# Designing a minibinder against TrbM, one swap at a time

The starting design is a 67-residue minibinder against the conjugal transfer protein TrbM from Morganellaceae. The target sequence may represent just one domain.

Target: MNRLLFTLFTMLTGLSFYASAEDELTGDTKLACEAILCLSTNTRPTECAPSIRKFFSIHASKPWKTIQERKKFLSLCPSSKDKGMPEYKDLLANNAEKCSPDELNRYLFERKTRRVNNKQVFYYRISNKLPSYCDVFYNHEYNDSKPRYVGSDEWIESYLWENNKGQYGHWK

Starting design: MSRRRRFLRKFIDLYMENFPRDDSERDLFEELLEEIDNDDDDDDDDDDDDDYIRRLLQIFRLGAEEQ

In silico complex, binder last:
């Protein structure tokens, strides 16, 4: 009984979102304004889901075109009274995805090798050092979504890494 | 505290620029800011951060629905 009600609520929310995407510039303006806030926090209530989905659903043929289209989407939310907000929208479009914990864990993945007992051994880790463009983004006064590094940045043999299922240092 | 207030004020100003309809919505936003100012030390409870974001979005959506 509760599962059916939960499923219907989710479906109705999803259907409303799709209908809005087909037809309403005002609907996209609302989503853009919500996205600017929701992308700026790491605690995202369920009310954030439609705007977050809309932003990350934007994909173009080239990465730089994706950034341009995302910036165009965020620019649907007027910000004429705050000269800092246009810069911040640009930071969101450039960095919200690539500075996310999942992308940091992929991008900051490192490998090295050493010779041990005449055999080549591979070691893995995820770096605990943010790229400088992520530091600029997360330290911005309009941003409150900075991730945490959990665990140690210790190098781990590739065999142990592959069998450790996330017991290594990582961003979250 | 002043960082959180400045953060919220920025987004309240953004939202008021987009969908301002009446003074009651402004009063709701200002009431939220007063609650943040009176809240001394909730930093040990992560659920409070979720709450003020949710409340901000709910107030914004009231204005957007009054078309």
């Amino acid at each position: 009984m509760n599962r059916l009600l939960f499923t219907l609520f989710t479906m109705l929310t999803g259907l409303s979102f799709y209908a809005s995407a087909e037809d309403e510039l005002t609907g996209d303006t609302k989503l853009a304004c919500e996205a600017i806030l929701c992308l700026s926090t790491n605690t995202r209530p369920t009310e954030c889901a439609p705007s977050i989905r809309k932003f990350f659903s934007i994909h173009a043929s080239k990465p730089w075109k994706t950034i341009q289209e995302r910036k165009k989407f965020l620019s649907l939310c007027p910000s004429s009274k705050d000269k800092g907000m246009p810069e911040y929208k640009d930071l969101l479009a450039n960095n919200a995805e690539k500075c996310s914990p999942d992308e940091l864990n992929r991008y900051l993945f490192e490998r090295k090798t050493r010779r041990v007992n005449n055999k080549q051994v591979f070691y893995y880790r995820i770096s605990n050092k943010l790229p400088s463009y992520c530091d600029v983004f997360y330290n911005h006064e309009y941003n409150d979504s900075k991730p945490r590094y959990v665990g140690s940045d210790e190098w781990i043999e590739s065999y142990l890494w592959e069998n450790n299922k996330g017991q290594y240092g990582h961003w979250k | 505290m002043s960082r959180r207030r400045r953060f919220l004020r920025k987004f309240i100003d953004l939202y008021m620029e987009n969908f301002p309809r009446d003074d009651s919505e402004r009063d709701l936003f200002e009431e939220l800011l007063e609650e943040i100012d009176n809240d001394d030390d909730d930093d040990d409870d992560d659920d409070d951060d979720d709450d003020y974001i949710r409340r901000l979005l709910q107030i914004f959506r009231l204005g957007a629905e009054e078309q």

The binder docks through two helices. Helix 1 lays F7, F11 and Y15 along the target helix bearing C33, I36 and L37, and also reaches the target loops around P78 and Y142. Helix 3 brings I53, L56 and L57 against target L37, while binder R61 forms a salt bridge with target E34.

All structures and binding effects here are computed, not measured. Each variant makes a swap in the binder and is compared with the parent sequence, the best design up to that point.

## 1. K10R

K10, on helix 1, rests against target Y142. What happens when arginine takes its place?

Result: Predicted binding is probably weaker, so the parent sequence stays. R10 keeps the Y142 contact and forms a salt bridge with target E141. However, binder F7 loses touch with target T41, and binder Y15 loses its hydrogen bond to the target C33 backbone. These losses may outweigh the gain.

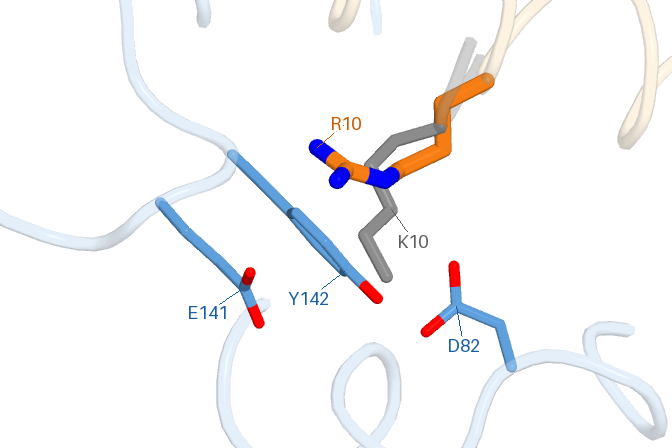
K10R near target D82, E141 and Y142, with the old side chain in gray, the new one in orange and target residues in blue. In every panel, a dashed line is a polar contact in that particular model; the discussion ignores those that don't recur across predictions.

## 2. L57H

L57, on helix 3, nestles among target E34, L37, C38 and E47. How does histidine fare here?

Result: The variant is predicted to bind far more weakly and is set aside. No reliable docked arrangement emerges, so there are no contacts to interpret. A flat, polar ring plausibly fits this site less well than branched, nonpolar leucine.

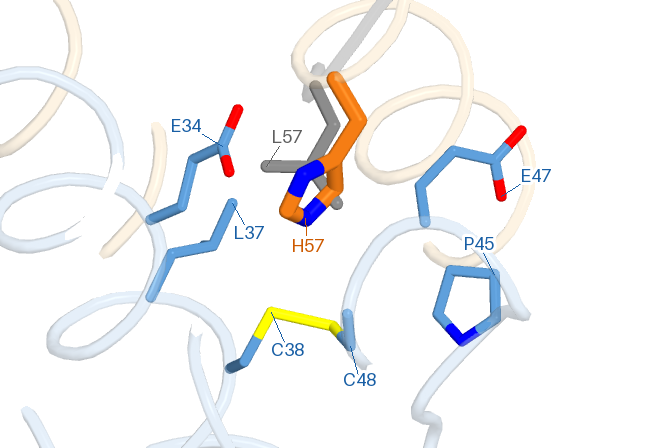
L57H with target E34, L37, C38 and E47.

## 3. F11Y

F11, on helix 1, lies against target I36 and L37. What does adding a hydroxyl to its ring do?

Result: Predicted binding is stronger, and F11Y enters the parent sequence. Y11 keeps those contacts, reaches target Y142, and hydrogen-bonds to target S40 and the Y142 backbone. Binder F7 also picks up target N143, and binder D50 meets target P45. Tyrosine probably helps by satisfying polar groups beside a hydrophobic patch while preserving the ring's packing.

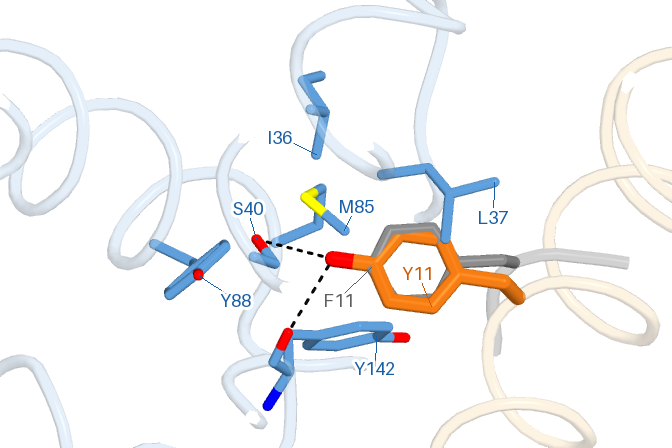
F11Y with target I36, L37, S40 and Y142.

## 4. K10R

With Y11 present, K10 touches target E141 and Y142 and forms a salt bridge with E141. How does arginine compare in this setting?

Result: It comes out far behind in the prediction, and lysine stays. R10 makes the same contacts, and binder R3 gains a hydrogen bond to the target Y138 backbone. Nothing in these contacts accounts for the drop.

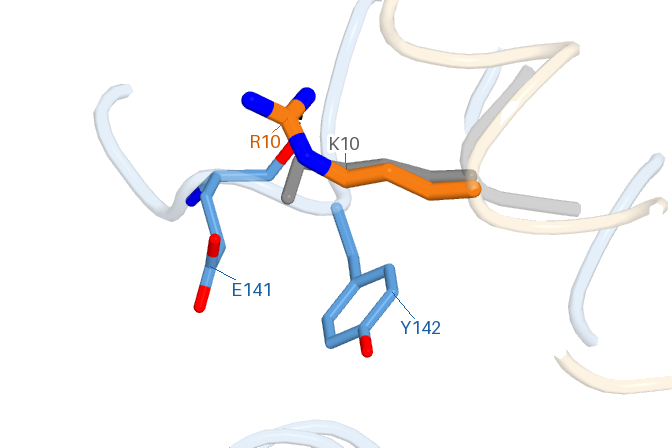
K10R beside target E141 and Y142.

## 5. D49Q

D49, on helix 3, only grazes target T43. What is the effect of a neutral glutamine?

Result: The swap is predicted to stabilize the complex and is carried forward. Q49 settles against T43. Its longer side chain probably spans the gap to this loop better, and shedding a charge from a very acidic stretch of the binder may also help.

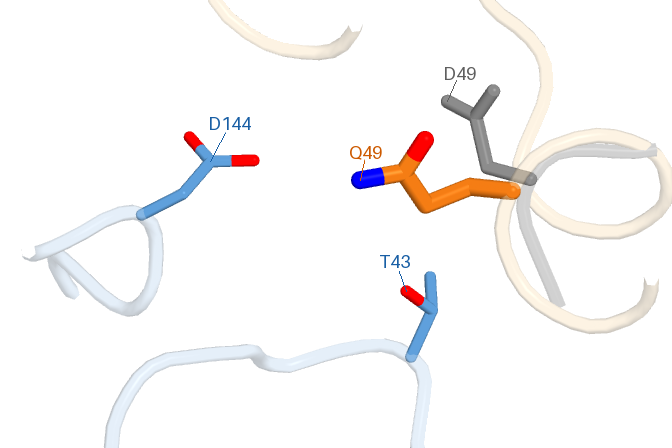
D49Q near target T43 and D144.

## 6. L14R

L14, on helix 1, makes only glancing contact with target P78, S79 and M85. What follows from placing arginine there?

Result: The predicted effect is strongly negative, so leucine remains. R14 touches target S80, D82 and Y142, with a salt bridge to D82 and a hydrogen bond to Y142. Binder L57 gains target C48, while binder A64 loses target K30. The contacts do not explain the outcome, though fitting a long, positive side chain between these loops may be costly.

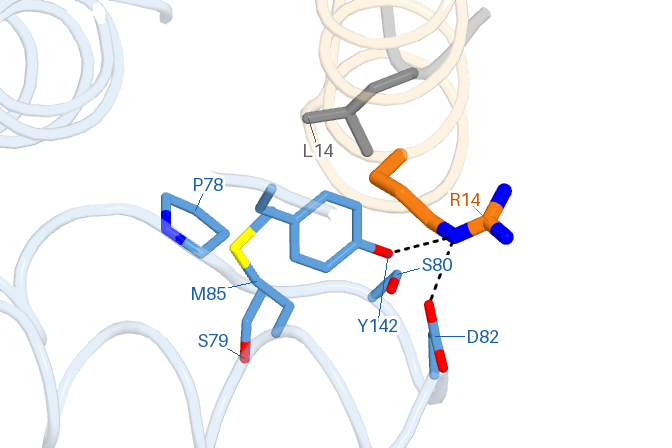
L14R among target S80, D82, M85 and Y142.

## 7. D50R

D50, on helix 3, sits against target P45. What does reversing its charge do?

Result: This variant is predicted to bind more tightly and becomes the parent sequence. R50 lies along target T43, R44 and P45. No salt bridge appears, so the gain probably comes from the long side chain covering more of the loop. Reducing the binder's negative charge could contribute too.

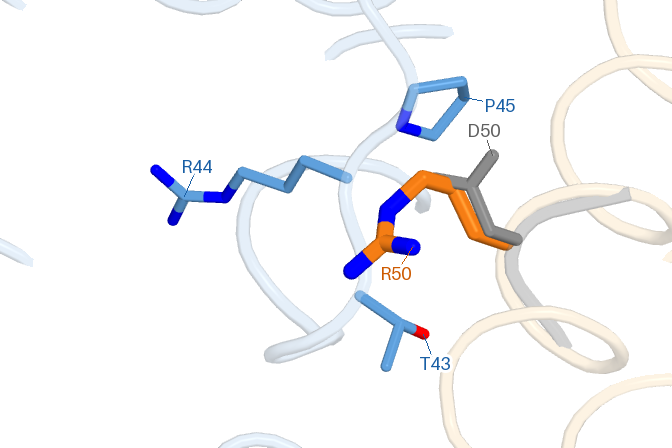
D50R with target T43, R44 and P45.

## 8. K10H

K10 still touches target E141 and Y142, pairing with the charge of E141. How does histidine compare?

Result: Predicted binding is about the same, and the parent sequence stays. H10 touches only Y142, and binder Y11 no longer packs against that residue. Elsewhere, binder L14 meets target S79, while binder N18 and F60 gain hydrogen bonds involving target P78 and K30, respectively. The E141 salt bridge seems dispensable, or these gains offset its loss.

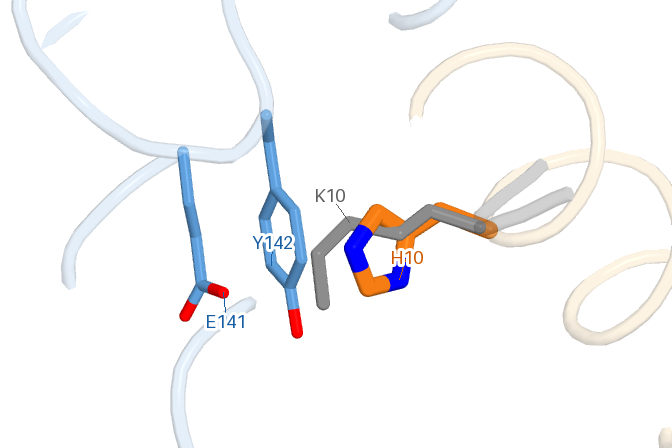
K10H beside target E141 and Y142.

## 9. R4Q

R4, early in helix 1, just brushes target T43 and D144. What happens when glutamine removes its charge?

Result: The predicted effect is neutral, and the swap is not kept. Q4 is equally distant. Binder L14 gains target S79, while binder R3 loses a hydrogen bond to the target H140 backbone. Position 4 probably lies too far out to matter much.

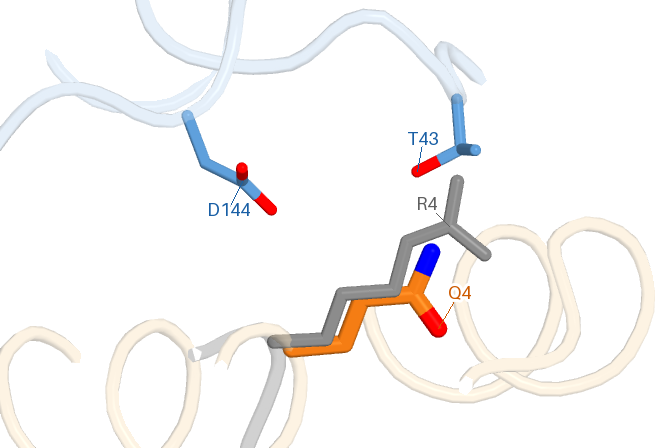
R4Q near target T43 and D144.

## 10. L57Y

L57 remains seated among target E34, L37, C38 and E47. What does tyrosine do in its place?

Result: The swap is predicted to destabilize the complex greatly and is dropped. Y57 touches E34 and E47 and hydrogen-bonds to the E47 backbone, but the L37 and C38 contacts vanish. Binder R61 also loses its hold on E47. Together with L57H, this suggests that the site suits a compact aliphatic side chain better than a polar ring.

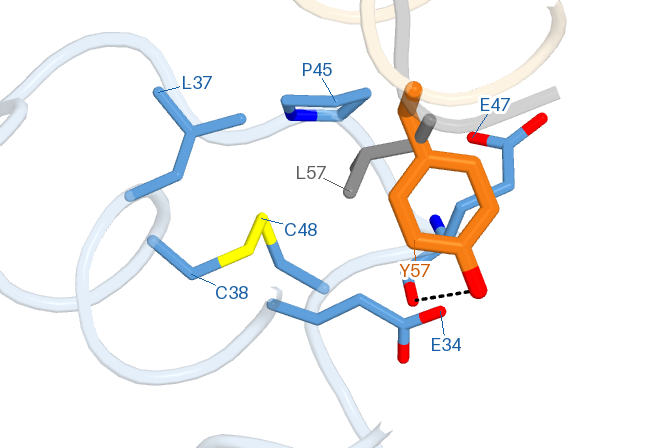
L57Y with target E34, L37, C38 and E47.

## 11. K10R

The parent sequence now includes Q49 and R50, with K10 still against target Y142 and salt-bridged to target E141. How does arginine do on this background?

Result: It comes out level in the prediction, and lysine is retained. R10 reproduces the lysine contacts, and binder N18 gains target S79. Arginine has not helped on any background, but the contacts do not show why its effect varies so widely.

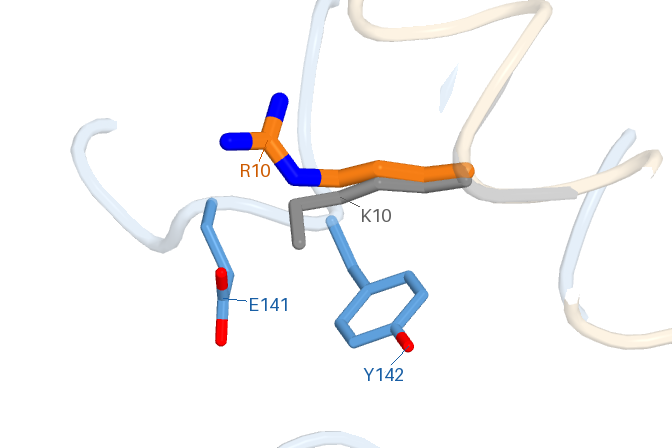
K10R with target E141 and Y142.

## 12. F60Y

F60, on helix 3, covers target K30, C33 and E34. What does a hydroxyl do on this ring?

Result: Predicted binding is essentially unchanged, so phenylalanine stays. Y60 keeps the packing and adds a hydrogen bond to the target K30 backbone. That bond may merely replace one with water, bringing little net gain.

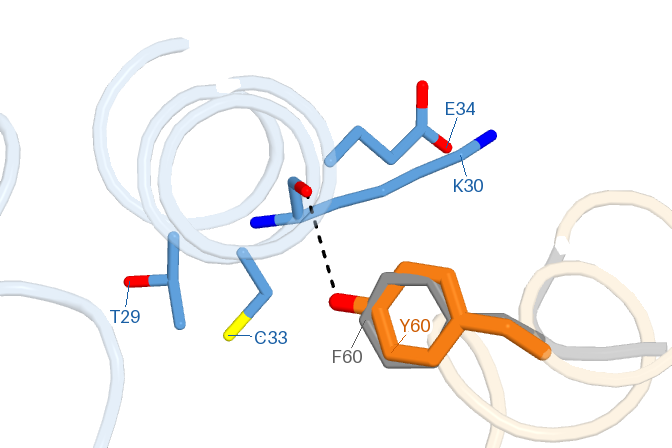
F60Y against target K30, C33 and E34.

## 13. E17K

E17, on helix 1, now scarcely reaches target K81. What comes of switching it to a positive charge?

Result: The variant is predicted to bind about as tightly as the parent sequence, which stays. K17 only skims target D82. Binder L14 gains target S79, and binder R61 gains target K30. With neither side chain firmly engaged, the charge here probably matters little.

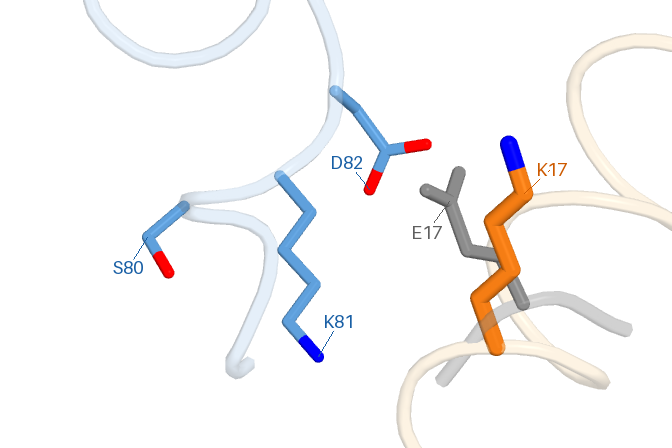
E17K near target S80, K81 and D82.

## 14. Q58E

Q58, on helix 3, now has only marginal contact with target E47. How does glutamate fare there?

Result: The prediction shows no real difference, and glutamine is kept. E58 puts a negative charge close to that of E47, and binder L14 gains target S79. Water may screen the repulsion at this edge of the interface.

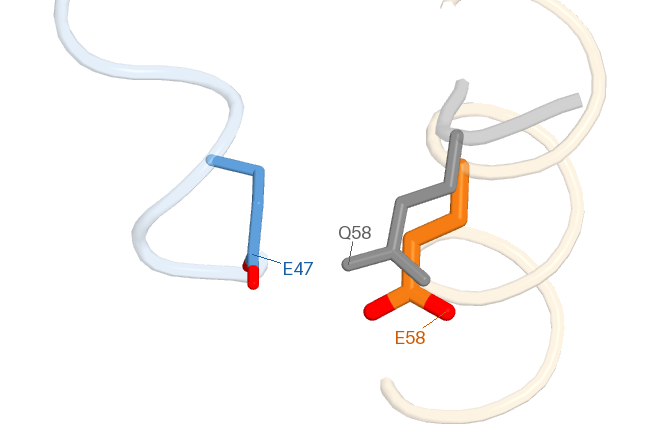
Q58E beside target E47.

## 15. L14E

L14 sits loosely by target P78, S79 and M85. What happens with an acidic side chain here?

Result: Predicted binding holds steady, and the parent sequence stands. E14 hydrogen-bonds to target S80 and Y142 and lies against target M85 and Y142. Binder E17 gains a salt bridge with target K83, and binder N18 meets target S79. The new bonds may just repay the cost of drawing glutamate out of water. Since this charge is tolerated, the earlier arginine penalty may reflect its length or positive sign.

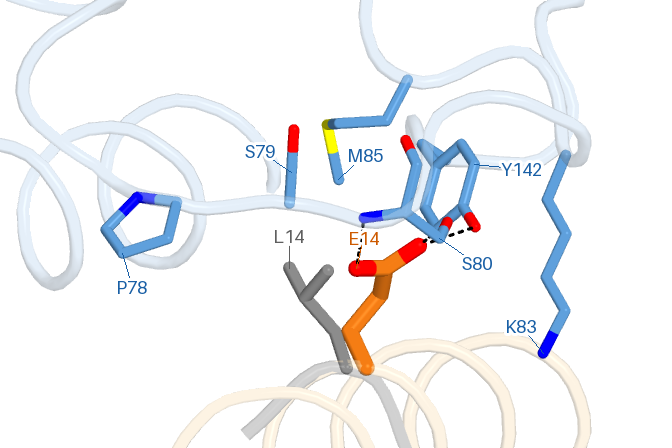
L14E among target S80, K83, M85 and Y142.

## 16. Y11D

Y11 packs against target I36, L37 and Y142, and hydrogen-bonds to target S40 and the I36 and Y142 backbones. What does aspartate do here?

Result: Predicted binding is much weaker, and tyrosine stays. The model cannot place the binder with confidence. Aspartate is probably too short to reach the polar partners, and it brings a charge to a hydrophobic patch.

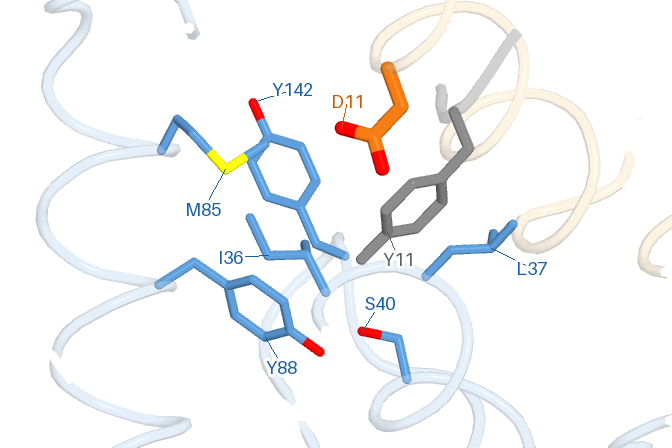
Y11D with target I36, L37, S40 and Y142.

## 17. F60A

F60 lies across target K30, C33 and E34. What is the effect of trimming it to alanine?

Result: The predicted effect is negligible, and the swap is not adopted. A60 makes no consistent target contact. Binder L14 gains target S79, while binder Y15 and N18 hydrogen-bond to the target E34 and P78 backbones, respectively. Either the ring contributes little or these adjustments compensate for it.

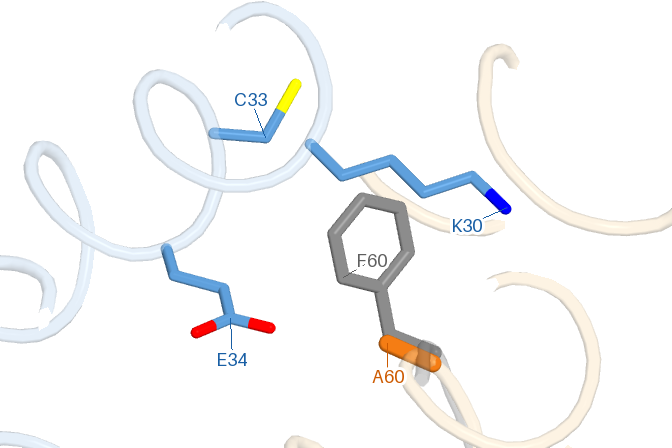
F60A near target K30, C33 and E34.

## 18. Y11H

Y11 links target I36, L37 and S40 with target Y142 through packing and hydrogen bonds. How does histidine's smaller ring compare?

Result: The two come out about even in the prediction, so tyrosine remains. H11 keeps the packing and the hydrogen bond to the Y142 backbone, but lacks those to S40 and I36. Binder R61 loses its packing against target E34. A ring that can donate a hydrogen bond appears to be the useful feature.

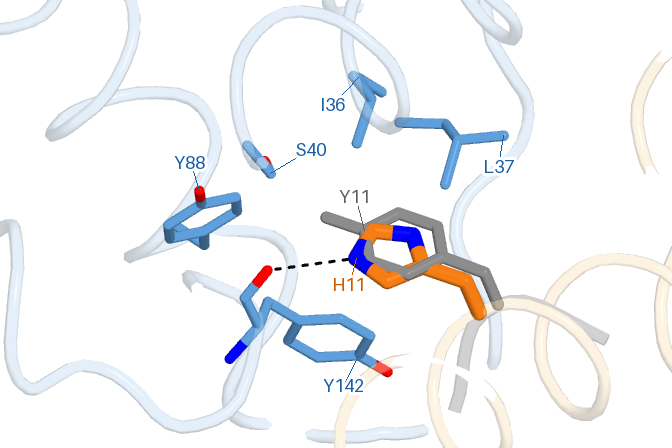
Y11H with target I36, L37, S40 and Y142.

## The best design and what TrbM wants

The best design carries F11Y+D49Q+D50R. It is predicted to bind far more tightly than the start, with a confidently modelled interface.

Best design: MSRRRRFLRKYIDLYMENFPRDDSERDLFEELLEEIDNDDDDDDDDDDQRDYIRRLLQIFRLGAEEQ

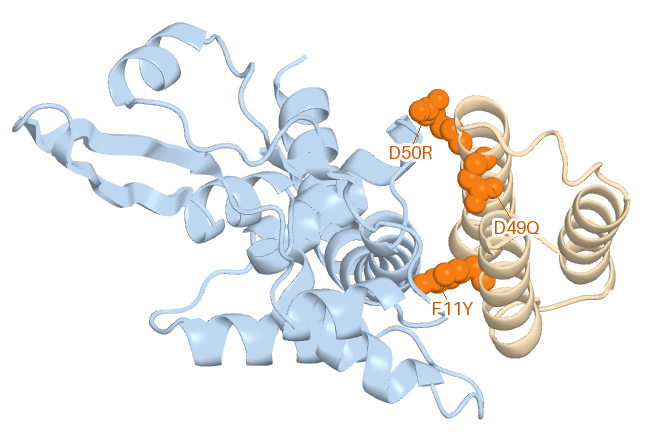
The whole final complex, with the target in pale blue, the binder in pale orange and side chains that differ from the start as orange spheres.

The predictions favor a hydrophobic core around target L37, with binder positions 11 and 57 as anchors. Position 11 does best with a ring that can also hydrogen-bond to the target Y142 backbone, whether tyrosine or histidine. Position 57 favors leucine. Binder F7, Y15, I53 and L56 complete this core, and R3 and R61 add salt bridges to target D144 and E34, though none of these was swapped.

Along the target loop from T43 to P45, the predictions favor longer, non-acidic side chains: glutamine at binder position 49 and arginine at 50. Binder positions 4, 17, 58 and 60 tolerate the swaps tried, and position 10 accepts lysine or histidine.

The choices to avoid, by prediction, are aspartate at 11, histidine or tyrosine at 57, and arginine at 14, while arginine at 10 is at best neutral. An added hydrogen bond or salt bridge does not by itself ensure stronger predicted binding; the swaps that help all preserve the core and extend contact with the target.